A surface that mixes aromatic rings with charged side chains sets a binder a chemical problem: it must cover the rings while leaving nearby polar groups with water or a partner. Such a site, built from strands, loops and helices, lies on a uracil-DNA glycosylase-like domain-containing protein from Campylobacter. The binder is a nanobody of 118 residues, numbered sequentially rather than by an antibody scheme. All structures and effects on binding here are model predictions, untested by any assay.

Target sequence: MIRSLYYLKAMGFNFVDTHTNHFEQVQNFQELKQLVSSCTLCQFSKTRKFSLMEPKIKNAKLLILDVFGQKSENESGILLNSKKGEKLKHYIYQILGLCDEDFYFSYLFKCFCNGKFDDFSLQSCLPFFWNELKLIQPAFLLCLGEYTFKSLGFKDYHILKGEVFAYKNFFIMPSYDLDFIEKNPSYEKNFIQDLKKIKGFL

Starting nanobody: QVQLVESGGGLVQPGGSLRLSCVASGFTFSNYLMNWFRQAPGKEREFVAGVWVGLNRTYYADSVKGRFTVSRDDAKNTVYLQMNSLKPEDTGVYYCKRQDVGRLEILWGQGTQVTVSS

Predicted starting complex, target first:
């Protein structure tokens, strides 16, 4: 039998939270929620109606990360209160057999940006996610789409998509974003297969 | 050069047992993830079982839980998959996959064939 050896180099960043020292004083979820709700670090704080964050801490093994909230979520203040959000919940309920308390949902951008974001806004808001991750301590992080994965400092999304790998003390898998699935329905099967991989790691 | 070599596959009747080995060379056994995957003809690779050494935790797909066990021998740089109560659905090529935690370097072995048939 011919042996073959594959090297797949991907960069793990040790630098992802080096600039979050002013947020290292966060002791609990209630404090983090207050900091997010009162944040004025970027331009979107001036135009948001509500900050977009889970209302309460959860003992959740799964953390799901997407990029930014929908207009309906900004108007209601309720996470996943949108067509996209209801579709995501349907996948999580049907494929993983989880309920709302079994997963924590996060957006990279806590303020509604109408899809118009930049690197400054990302760097200003990203520390809130790192604090969510620290407080929730999930077993598994699902990154929806390339932007979430790259924003955490990882490279090679197209090679790593659908792959479960360990980072620090939790698993990560980059997968499809739901807008891509909506525009390309034939890939729904691939997304469902990715979701099924999660259950063995919880 | 770093390598993963699987062995221990073969033909077995339903209800039988096999033990697969994955031997690593060119690595240190510190904090790593070692996973077993399998691939049936015409299907995608699927996760079977694994161990995260740094956390001392094992993980199993629902389809194999209770029948398969992951173990290791650090002195031999080897991870094992003990497969009991084998079913025809377990037929496929079994691959080991290693990842050093803290780096996103992924290494696959060549695979070993497991055939469960009467």
């Amino acid at each position: 039998m011919i042996r073959s050896l594959y090297y797949l180099k991907a960069m793990g960043f040790n630098f992802v939270d080096t600039h979050t020292n002013h947020f290292e004083q966060v002791q609990n979820f209630q404090e983090l929620k207050q900091l997010v709700s009162s944040c004025t670090l970027c331009q979107f704080s001036k135009t948001r109606k509500f900050s977009l964050m889970e209302p309460k801490i959860k003992n959740a093994k799964l953390l799901i990360l997407d990029v930014f909230g929908q207009k309906s979520e900004n108007e209601s203040g309720i996470l996943l209160n949108s067509k996209k959000g209801e579709k995501l919940k349907h996948y999580i309920y049907q494929i993983l057999g989880l309920c709302d308390e079994d997963f924590y949902f996060s957006y990279l951008f806590k303020c509604f940006c109408n899809g118009k974001f930049d690197d400054f806004s990302l760097q200003s808001c990203l520390p809130f996610f790192w604090n969510e991750l620290k407080l929730i301590q999930p077993a598994f992080l699902l990154c929806l789409g390339e932007y979430t994965f790259k924003s955490l400092g990882f490279k090679d999304y197209h090679i790593l998509k659908g792959e479960v790998f360990a980072y620090k003390n939790f698993f990560i898998m980059p997968s499809y974003d739901l807008d891509f699935i909506e525009k390309n329905p034939s890939y729904e099967k691939n997304f469902i297969q990715d979701l099924k991989k999660i259950k063995g790691f919880l | 050069q770093v390598q993963l070599v699987e062995s221990g596959g073969g033909l077995v009747q339903p209800g039988g047992s096999l033990r697969l080995s994955c031997v690593a060379s060119g690595f240190t056994f510190s904090n790593y993830l070692m996973n077993w995957f399998r691939q049936a003809p015409g299907k995608e690779r699927e996760f079977v079982a694994g161990v995260w050494v740094g956390l001392n935790r094992t993980y199993y797909a629902d389809s194999v839980k209770g029948r398969f066990t992951v173990s290791r021998d650090d002195a031999k740089n080897t991870v094992y998959l003990q497969m009991n109560s084998l079913k025809p659905e377990d037929t496929g090529v079994y691959y080991c996959k290693r990842q050093d935690v803290g780096r996103l370097e992924i290494l696959w072995g060549q695979g070993t064939q497991v055939t469960v048939s009467s």

Substitutions are always in the nanobody. Each mutant is made from, and compared with, the best design so far, called the incumbent.

## Mutant 1: p.Leu104Arg

Leu104, in CDR3, rests against the target's Phe154 and Phe165. Against the incumbent, the p.Leu104Arg variant loses heavily on predicted affinity. No reliable binding mode emerges. A charged guanidinium group is probably costly to bury where leucine meets phenyl rings.

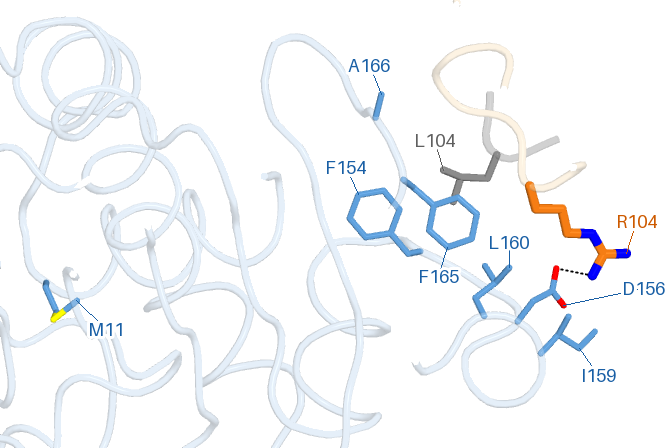
Substitution p.Leu104Arg with target Phe154, Leu160 and Phe165; in close-ups the old side chain is gray, the new one orange and target residues blue. Here and below, any dashes link polar atoms that lie close in one sampled model; the text counts only contacts that most of the models share.

## Mutant 2: p.Leu55His

Leu55, in CDR2, only grazes the target's Asn169. Versus the incumbent, p.Leu55His is predicted to bind far worse. The mutant cannot be placed with confidence, and so light an original contact does not explain why.

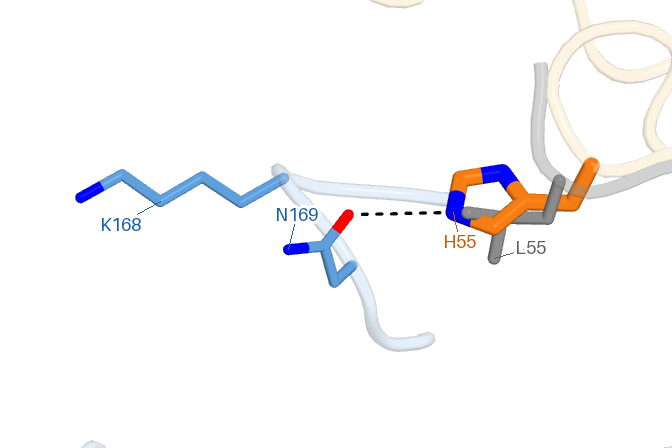
Substitution p.Leu55His with target Lys168 and Asn169.

## Mutant 3: p.Tyr59Phe/p.Leu104His/p.Ile106Val

Tyr59, in CDR2, lies against target Phe171 and Phe201. In CDR3, Leu104 meets target Phe154 and Phe165, while Ile106 brushes Leu160. With these substitutions, modelled binding appears greatly diminished, and the complex has no dependable geometry. A polar imidazole may suit the rings around position 104 poorly, but the three effects cannot be separated.

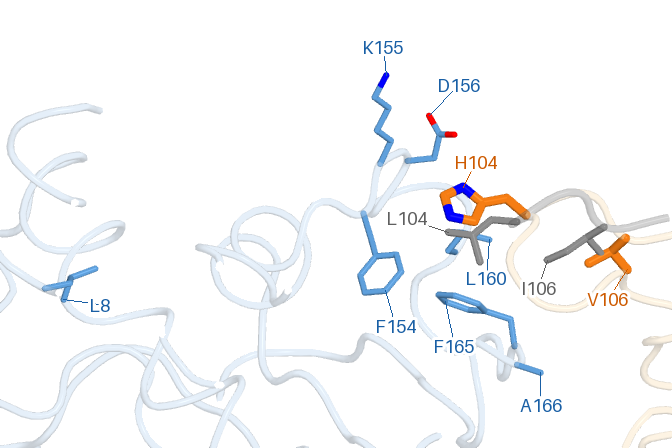
Substitutions p.Leu104His/p.Ile106Val with target Phe154, Leu160 and Phe165.

## Mutant 4: p.Tyr59Arg/p.Leu104Val/p.Ile106Ser

The same positions change: Tyr59 beside target Phe171 and Phe201, Leu104 beside Phe154 and Phe165, and Ile106 at the edge of Leu160. The computed verdict is a probable severe impairment, again without a credible complex. Adding charge at one hydrophobic patch while removing carbon from the other could weaken both.

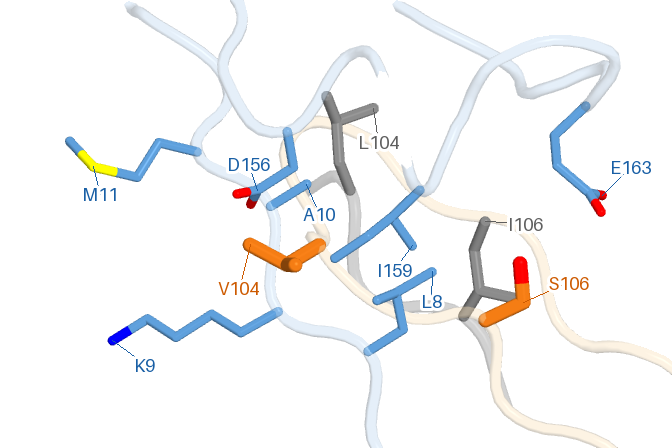
Substitutions p.Leu104Val/p.Ile106Ser, overlaid on the earlier pose, with target Asp156, Ile159 and Glu163.

## Mutant 5: p.Asn35Met/p.Ile106Trp

Asn35, in CDR1, makes marginal contact with target Phe201, as Ile106 does with target Leu160. On the matter of this pair, predicted binding improves greatly, and the mutant becomes the incumbent.

Met35 now sits against Phe201, and Trp106 spreads over the target's Leu160, Glu163 and Phe165. Larger nonpolar side chains plausibly fill space that the originals left open, although neither can be credited alone.

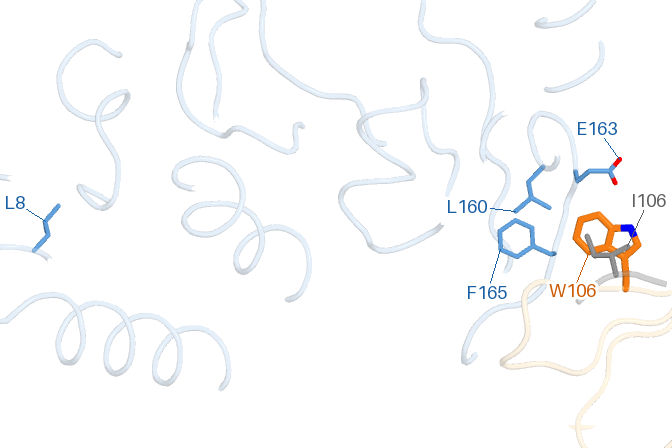
Substitution p.Ile106Trp with target Leu160, Glu163 and Phe165.

## Mutant 6: p.Trp52Val

Trp52, in CDR2, covers target Ala166 and the stretch from Lys168 to Phe171. Against the incumbent, the valine variant loses by a wide margin on computed affinity. Its placement becomes uncertain, presumably because a small branched side chain cannot span the strands and connecting loop as the flat indole does.

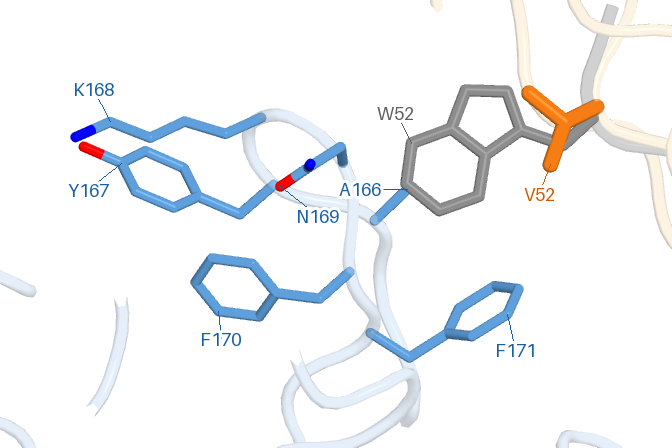
Substitution p.Trp52Val, overlaid on the earlier pose, with target Ala166, Lys168, Asn169, Phe170 and Phe171.

## Mutant 7: p.Leu33Val

Leu33, in CDR1, contacts target Ala166 and Phe171. Versus the incumbent, p.Leu33Val is expected to bind better, and it is carried forward.

Val33 keeps Phe171 and gives up Ala166, while the nanobody's Met35 now reaches Phe171 too. A shorter but still nonpolar side chain may let its neighbor settle closer to the ring.

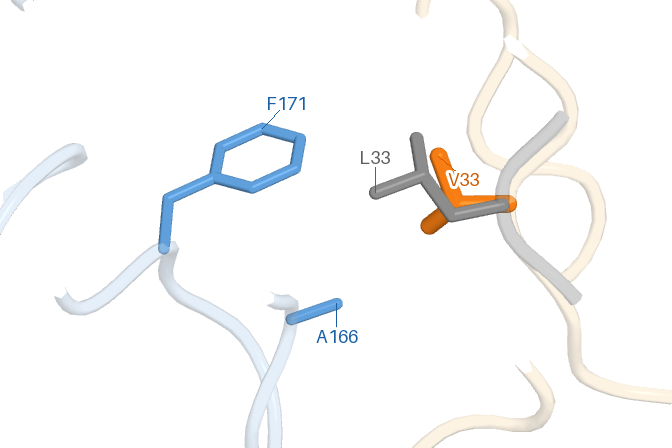
Substitution p.Leu33Val with target Ala166 and Phe171.

## Mutant 8: p.Tyr59Phe

Tyr59, which adjoins target Phe171 and Phe201, here loses only its hydroxyl. In the presence of p.Tyr59Phe, predicted binding appears diminished. Phe59 touches the same rings, so the contacts leave the loss unexplained. The hydroxyl seems to contribute, although no hydrogen bond from it to the target is evident.

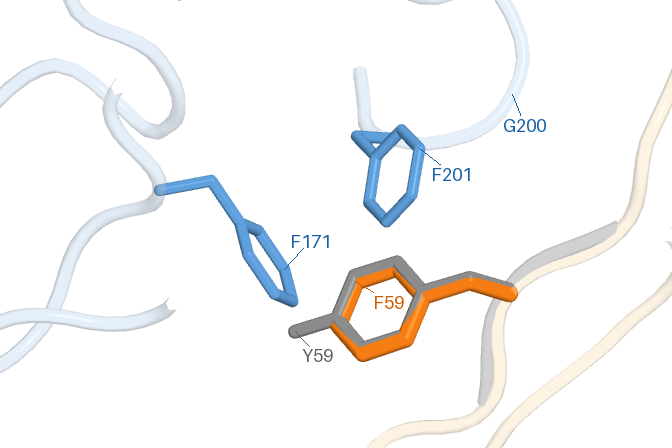
Substitution p.Tyr59Phe, with the old binder overlaid on the new pose, and target Phe171, Gly200 and Phe201.

## Mutant 9: p.Tyr59Arg

Arginine alone now replaces the tyrosine that faces target Phe171 and Phe201. The model indicates a probable large impairment and yields no trustworthy arrangement. A flexible cation is likely a poor stand-in for a rigid ring against these phenylalanines.

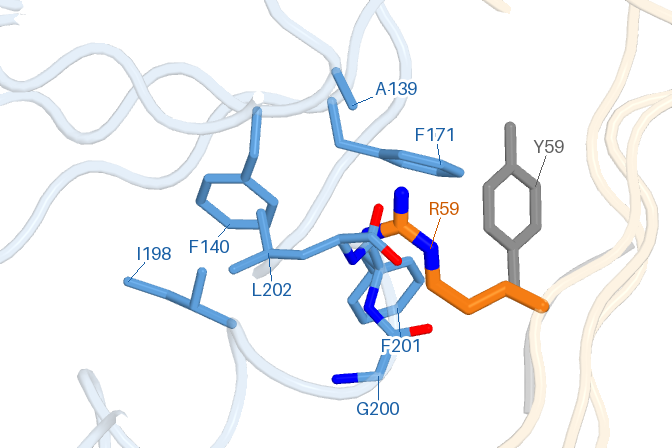
Substitution p.Tyr59Arg, overlaid on the earlier pose, with target Phe171, Gly200 and Phe201.

## Mutant 10: p.Asn31Asp/p.Met35Tyr/p.Leu104Met

Asn31, in CDR1, has no persistent target contact. Met35 meets target Phe171 and Phe201, and Leu104 by now meets Leu160 as well as Phe154 and Phe165. With all three replaced, predicted binding improves, and the mutant takes over as incumbent.

Asp31 remains free of the target, and Tyr35 and Met104 keep their predecessors' partners. Any benefit may lie in closer fit, with a ring joining the aromatic cluster and flexible methionine adapting to its patch, but the contacts do not identify the cause.

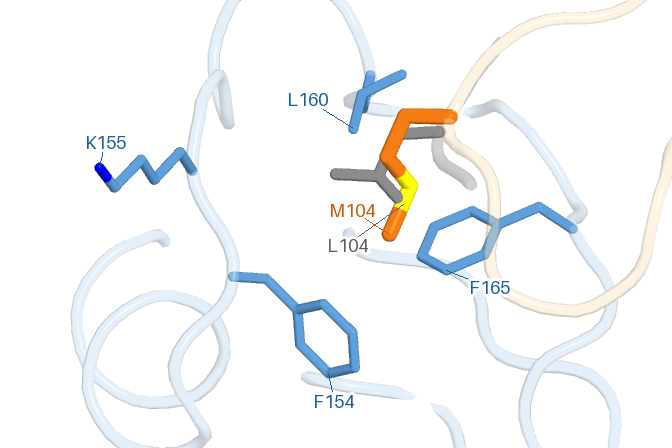
Substitution p.Leu104Met with target Phe154, Leu160 and Phe165.

## Mutant 11: p.Val101Tyr

Val101, in CDR3, nestles against target Ala166, Tyr167 and Lys168. Against the incumbent, the tyrosine variant loses badly on modelled affinity.

Tyr101 retains Ala166 and Lys168 but not Tyr167, and the nanobody shifts position. Its Met104 picks up target Leu8, while its Trp106 leaves target Glu163 and meets Tyr6. The ring appears too bulky for the valine's place, and the new contacts do not compensate.

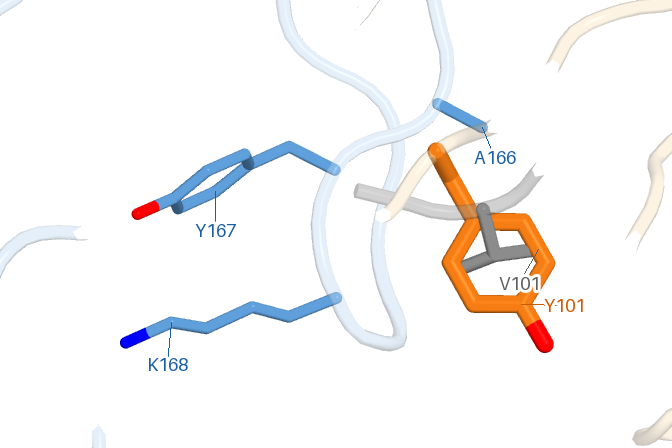
Substitution p.Val101Tyr, with the old binder overlaid on the new pose, and target Ala166, Tyr167 and Lys168.

## Mutant 12: p.Tyr59Asp

Aspartate replaces Tyr59, the partner of target Phe171 and Phe201. Versus the incumbent, p.Tyr59Asp is computed to bind much worse.

Asp59 keeps only Phe201. The nanobody's Arg57 gains contact with Phe171 and a hydrogen bond to the Phe201 backbone, while its Trp106 loses target Glu163. With either charge faring worse than phenylalanine did, the position seems to need an uncharged ring, preferably tyrosine's.

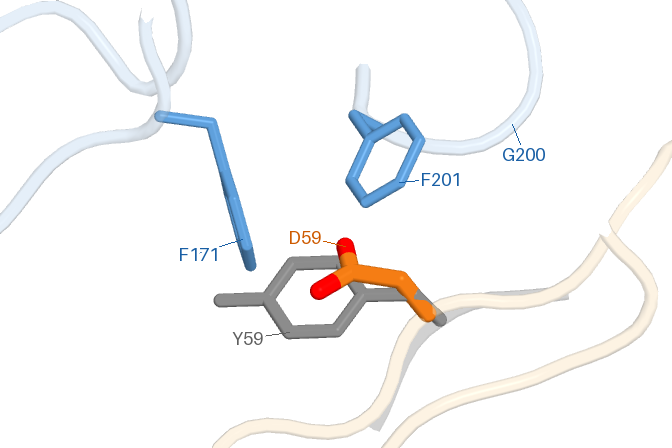
Substitution p.Tyr59Asp with target Phe171, Gly200 and Phe201.

## Mutant 13: p.Tyr35Phe/p.Tyr59Phe

Both tyrosines lean on target Phe171 and Phe201. In the presence of the paired phenylalanines, modelled binding appears diminished. Both rings keep their partners, although the nanobody's Met104 loses target Leu160. Since p.Tyr59Phe was already unfavorable alone, the result does not show whether the Tyr35 hydroxyl matters.

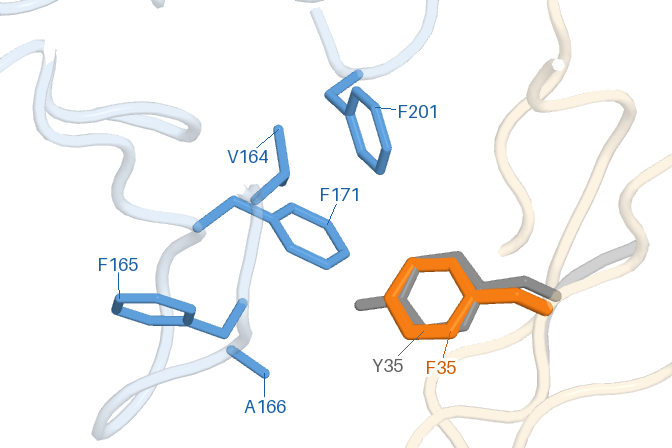
Substitution p.Tyr35Phe with target Ala166, Phe171 and Phe201.

## Mutant 14: p.Val33Leu/p.Met104Leu/p.Trp106Pro

Val33 touches target Phe171, Met104 touches Phe154, Leu160 and Phe165, and Trp106 lies along Glu163. The prediction for this set is a probable major impairment, with no well-defined complex.

Both leucines were accommodated in earlier designs, so suspicion falls on proline, which removes the indole and constrains the CDR3 backbone. It is not tested alone, however, and the return to Leu33 also undoes a predicted gain.

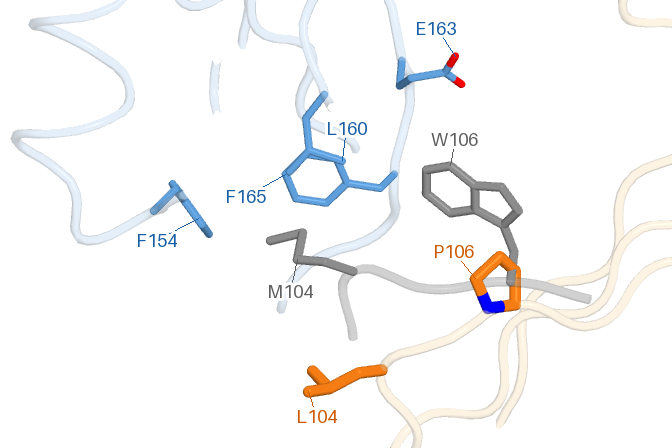
Substitutions p.Met104Leu/p.Trp106Pro, overlaid on the earlier pose, with target Phe154, Leu160, Glu163 and Phe165.

## Mutant 15: p.Leu55Val/p.Gln99Ser

Leu55 now rests on target Asn169. Gln99, in CDR3, lies over target Phe165 and Ala166 and donates a hydrogen bond to the Ala166 backbone. On the matter of this pair, expected binding suffers greatly.

Val55 has no lasting contact, and Ser99 only skims Phe165, without the hydrogen bond. Both replacements are probably too short to reach their partners, though their shares of the loss are unknown.

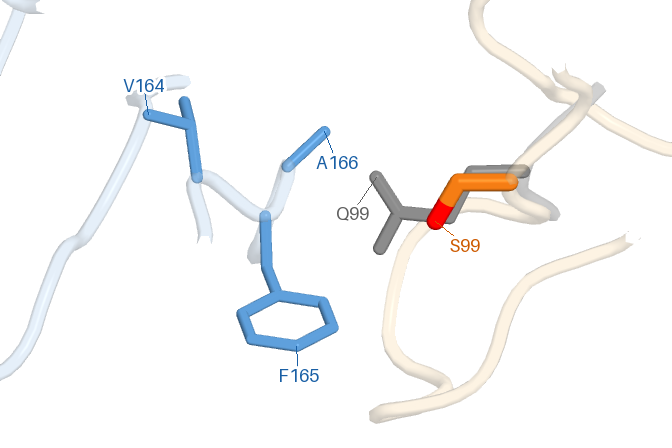
Substitution p.Gln99Ser with target Val164, Phe165 and Ala166.

## Mutant 16: p.Val33Lys

Val33 abuts the ring of target Phe171. Against the incumbent, the lysine variant falls far behind on predicted affinity, and its binding mode is unresolved. Lysine brings length and charge to a position where valine outperformed leucine, which suggests a confined, nonpolar space.

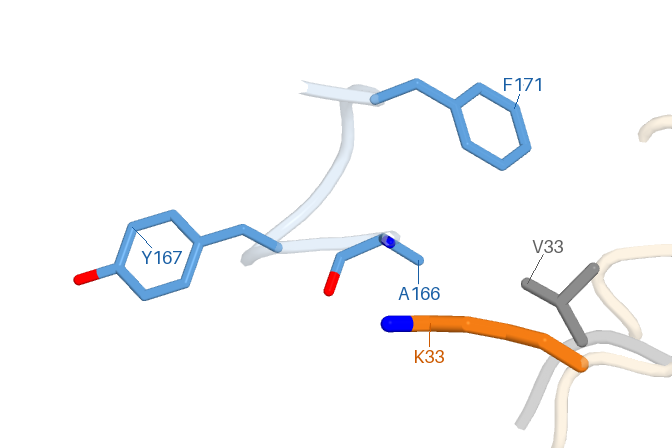
Substitution p.Val33Lys, overlaid on the earlier pose, with target Ala166, Tyr167 and Phe171.

## Mutant 17: p.Tyr35Leu/p.Trp52His/p.Tyr59Asn

Tyr35 and Tyr59 share target Phe171 and Phe201, while Trp52 spans Ala166 and Lys168 through Phe171. Versus the incumbent, this combination is predicted to bind far worse, and no convincing complex forms. Every replacement is smaller and two are more polar, so together they probably strip away much of the aromatic cover around Phe171.

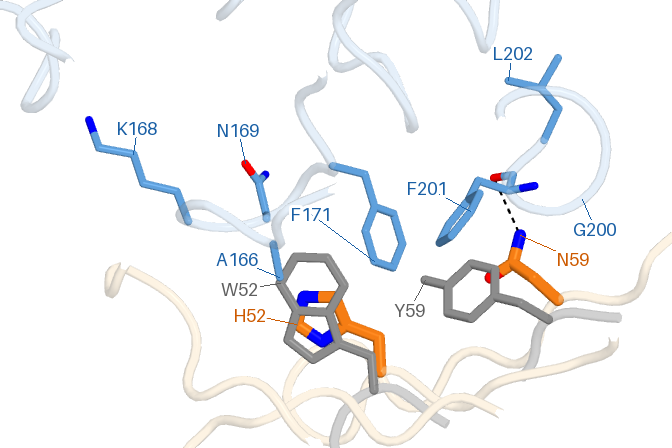
Substitutions p.Trp52His/p.Tyr59Asn with target Ala166, Asn169, Phe171 and Phe201.

## The final design and what the target favors

The best design overall is mutant 10, which differs from the start by p.Asn31Asp/p.Leu33Val/p.Asn35Tyr/p.Leu104Met/p.Ile106Trp. It is predicted to bind far better than the starting nanobody, and its interface is modelled with confidence.

Final nanobody: QVQLVESGGGLVQPGGSLRLSCVASGFTFSDYVMYWFRQAPGKEREFVAGVWVGLNRTYYADSVKGRFTVSRDDAKNTVYLQMNSLKPEDTGVYYCKRQDVGRMEWLWGQGTQVTVSS

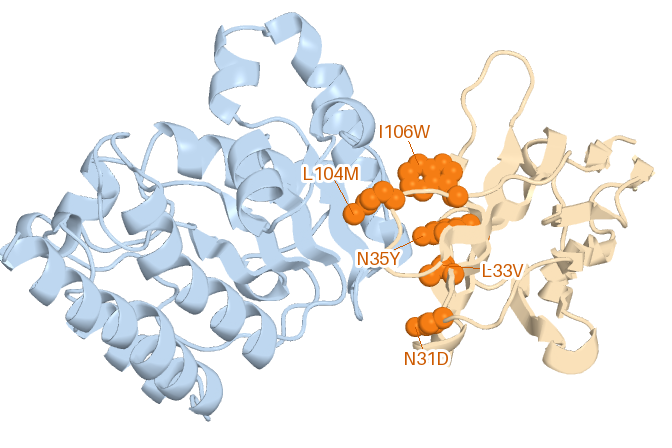
The final complex, with the target pale blue, the nanobody pale orange and side chains that differ from the start as orange spheres.

The predictions favor covering two hydrophobic patches on the target. Around Phe171 and Phe201, the nanobody does best with tryptophan at 52, tyrosine at 59 and compact valine at 33, with a large uncharged residue such as tyrosine at 35. The patch of Phe154, Leu160 and Phe165 suits methionine or leucine at 104. Beside it, tryptophan at 106 reaches target Glu163, although its predicted benefit is shared with a change at 35.

Between the patches, the nanobody's Gln99 side chain and Gly102 backbone form hydrogen bonds with the main chain of target Ala166, and a small residue at 101 fits against Tyr167. At the margins, the predictions favor keeping Leu55 by target Asn169. Framework Phe47 covers target Gly200 and Phe201, and Asp62 forms a salt bridge with target Lys199, but neither is varied here.

The predictions argue against charge at nanobody positions 33, 59 and 104, a small residue at 52, a bulky ring at 101, histidine at 55, removal of the Tyr59 hydroxyl, and shortening 55 and 99 together. Overall, they favor nonpolar and aromatic side chains sized to each position, with polar groups placed where the target offers a partner.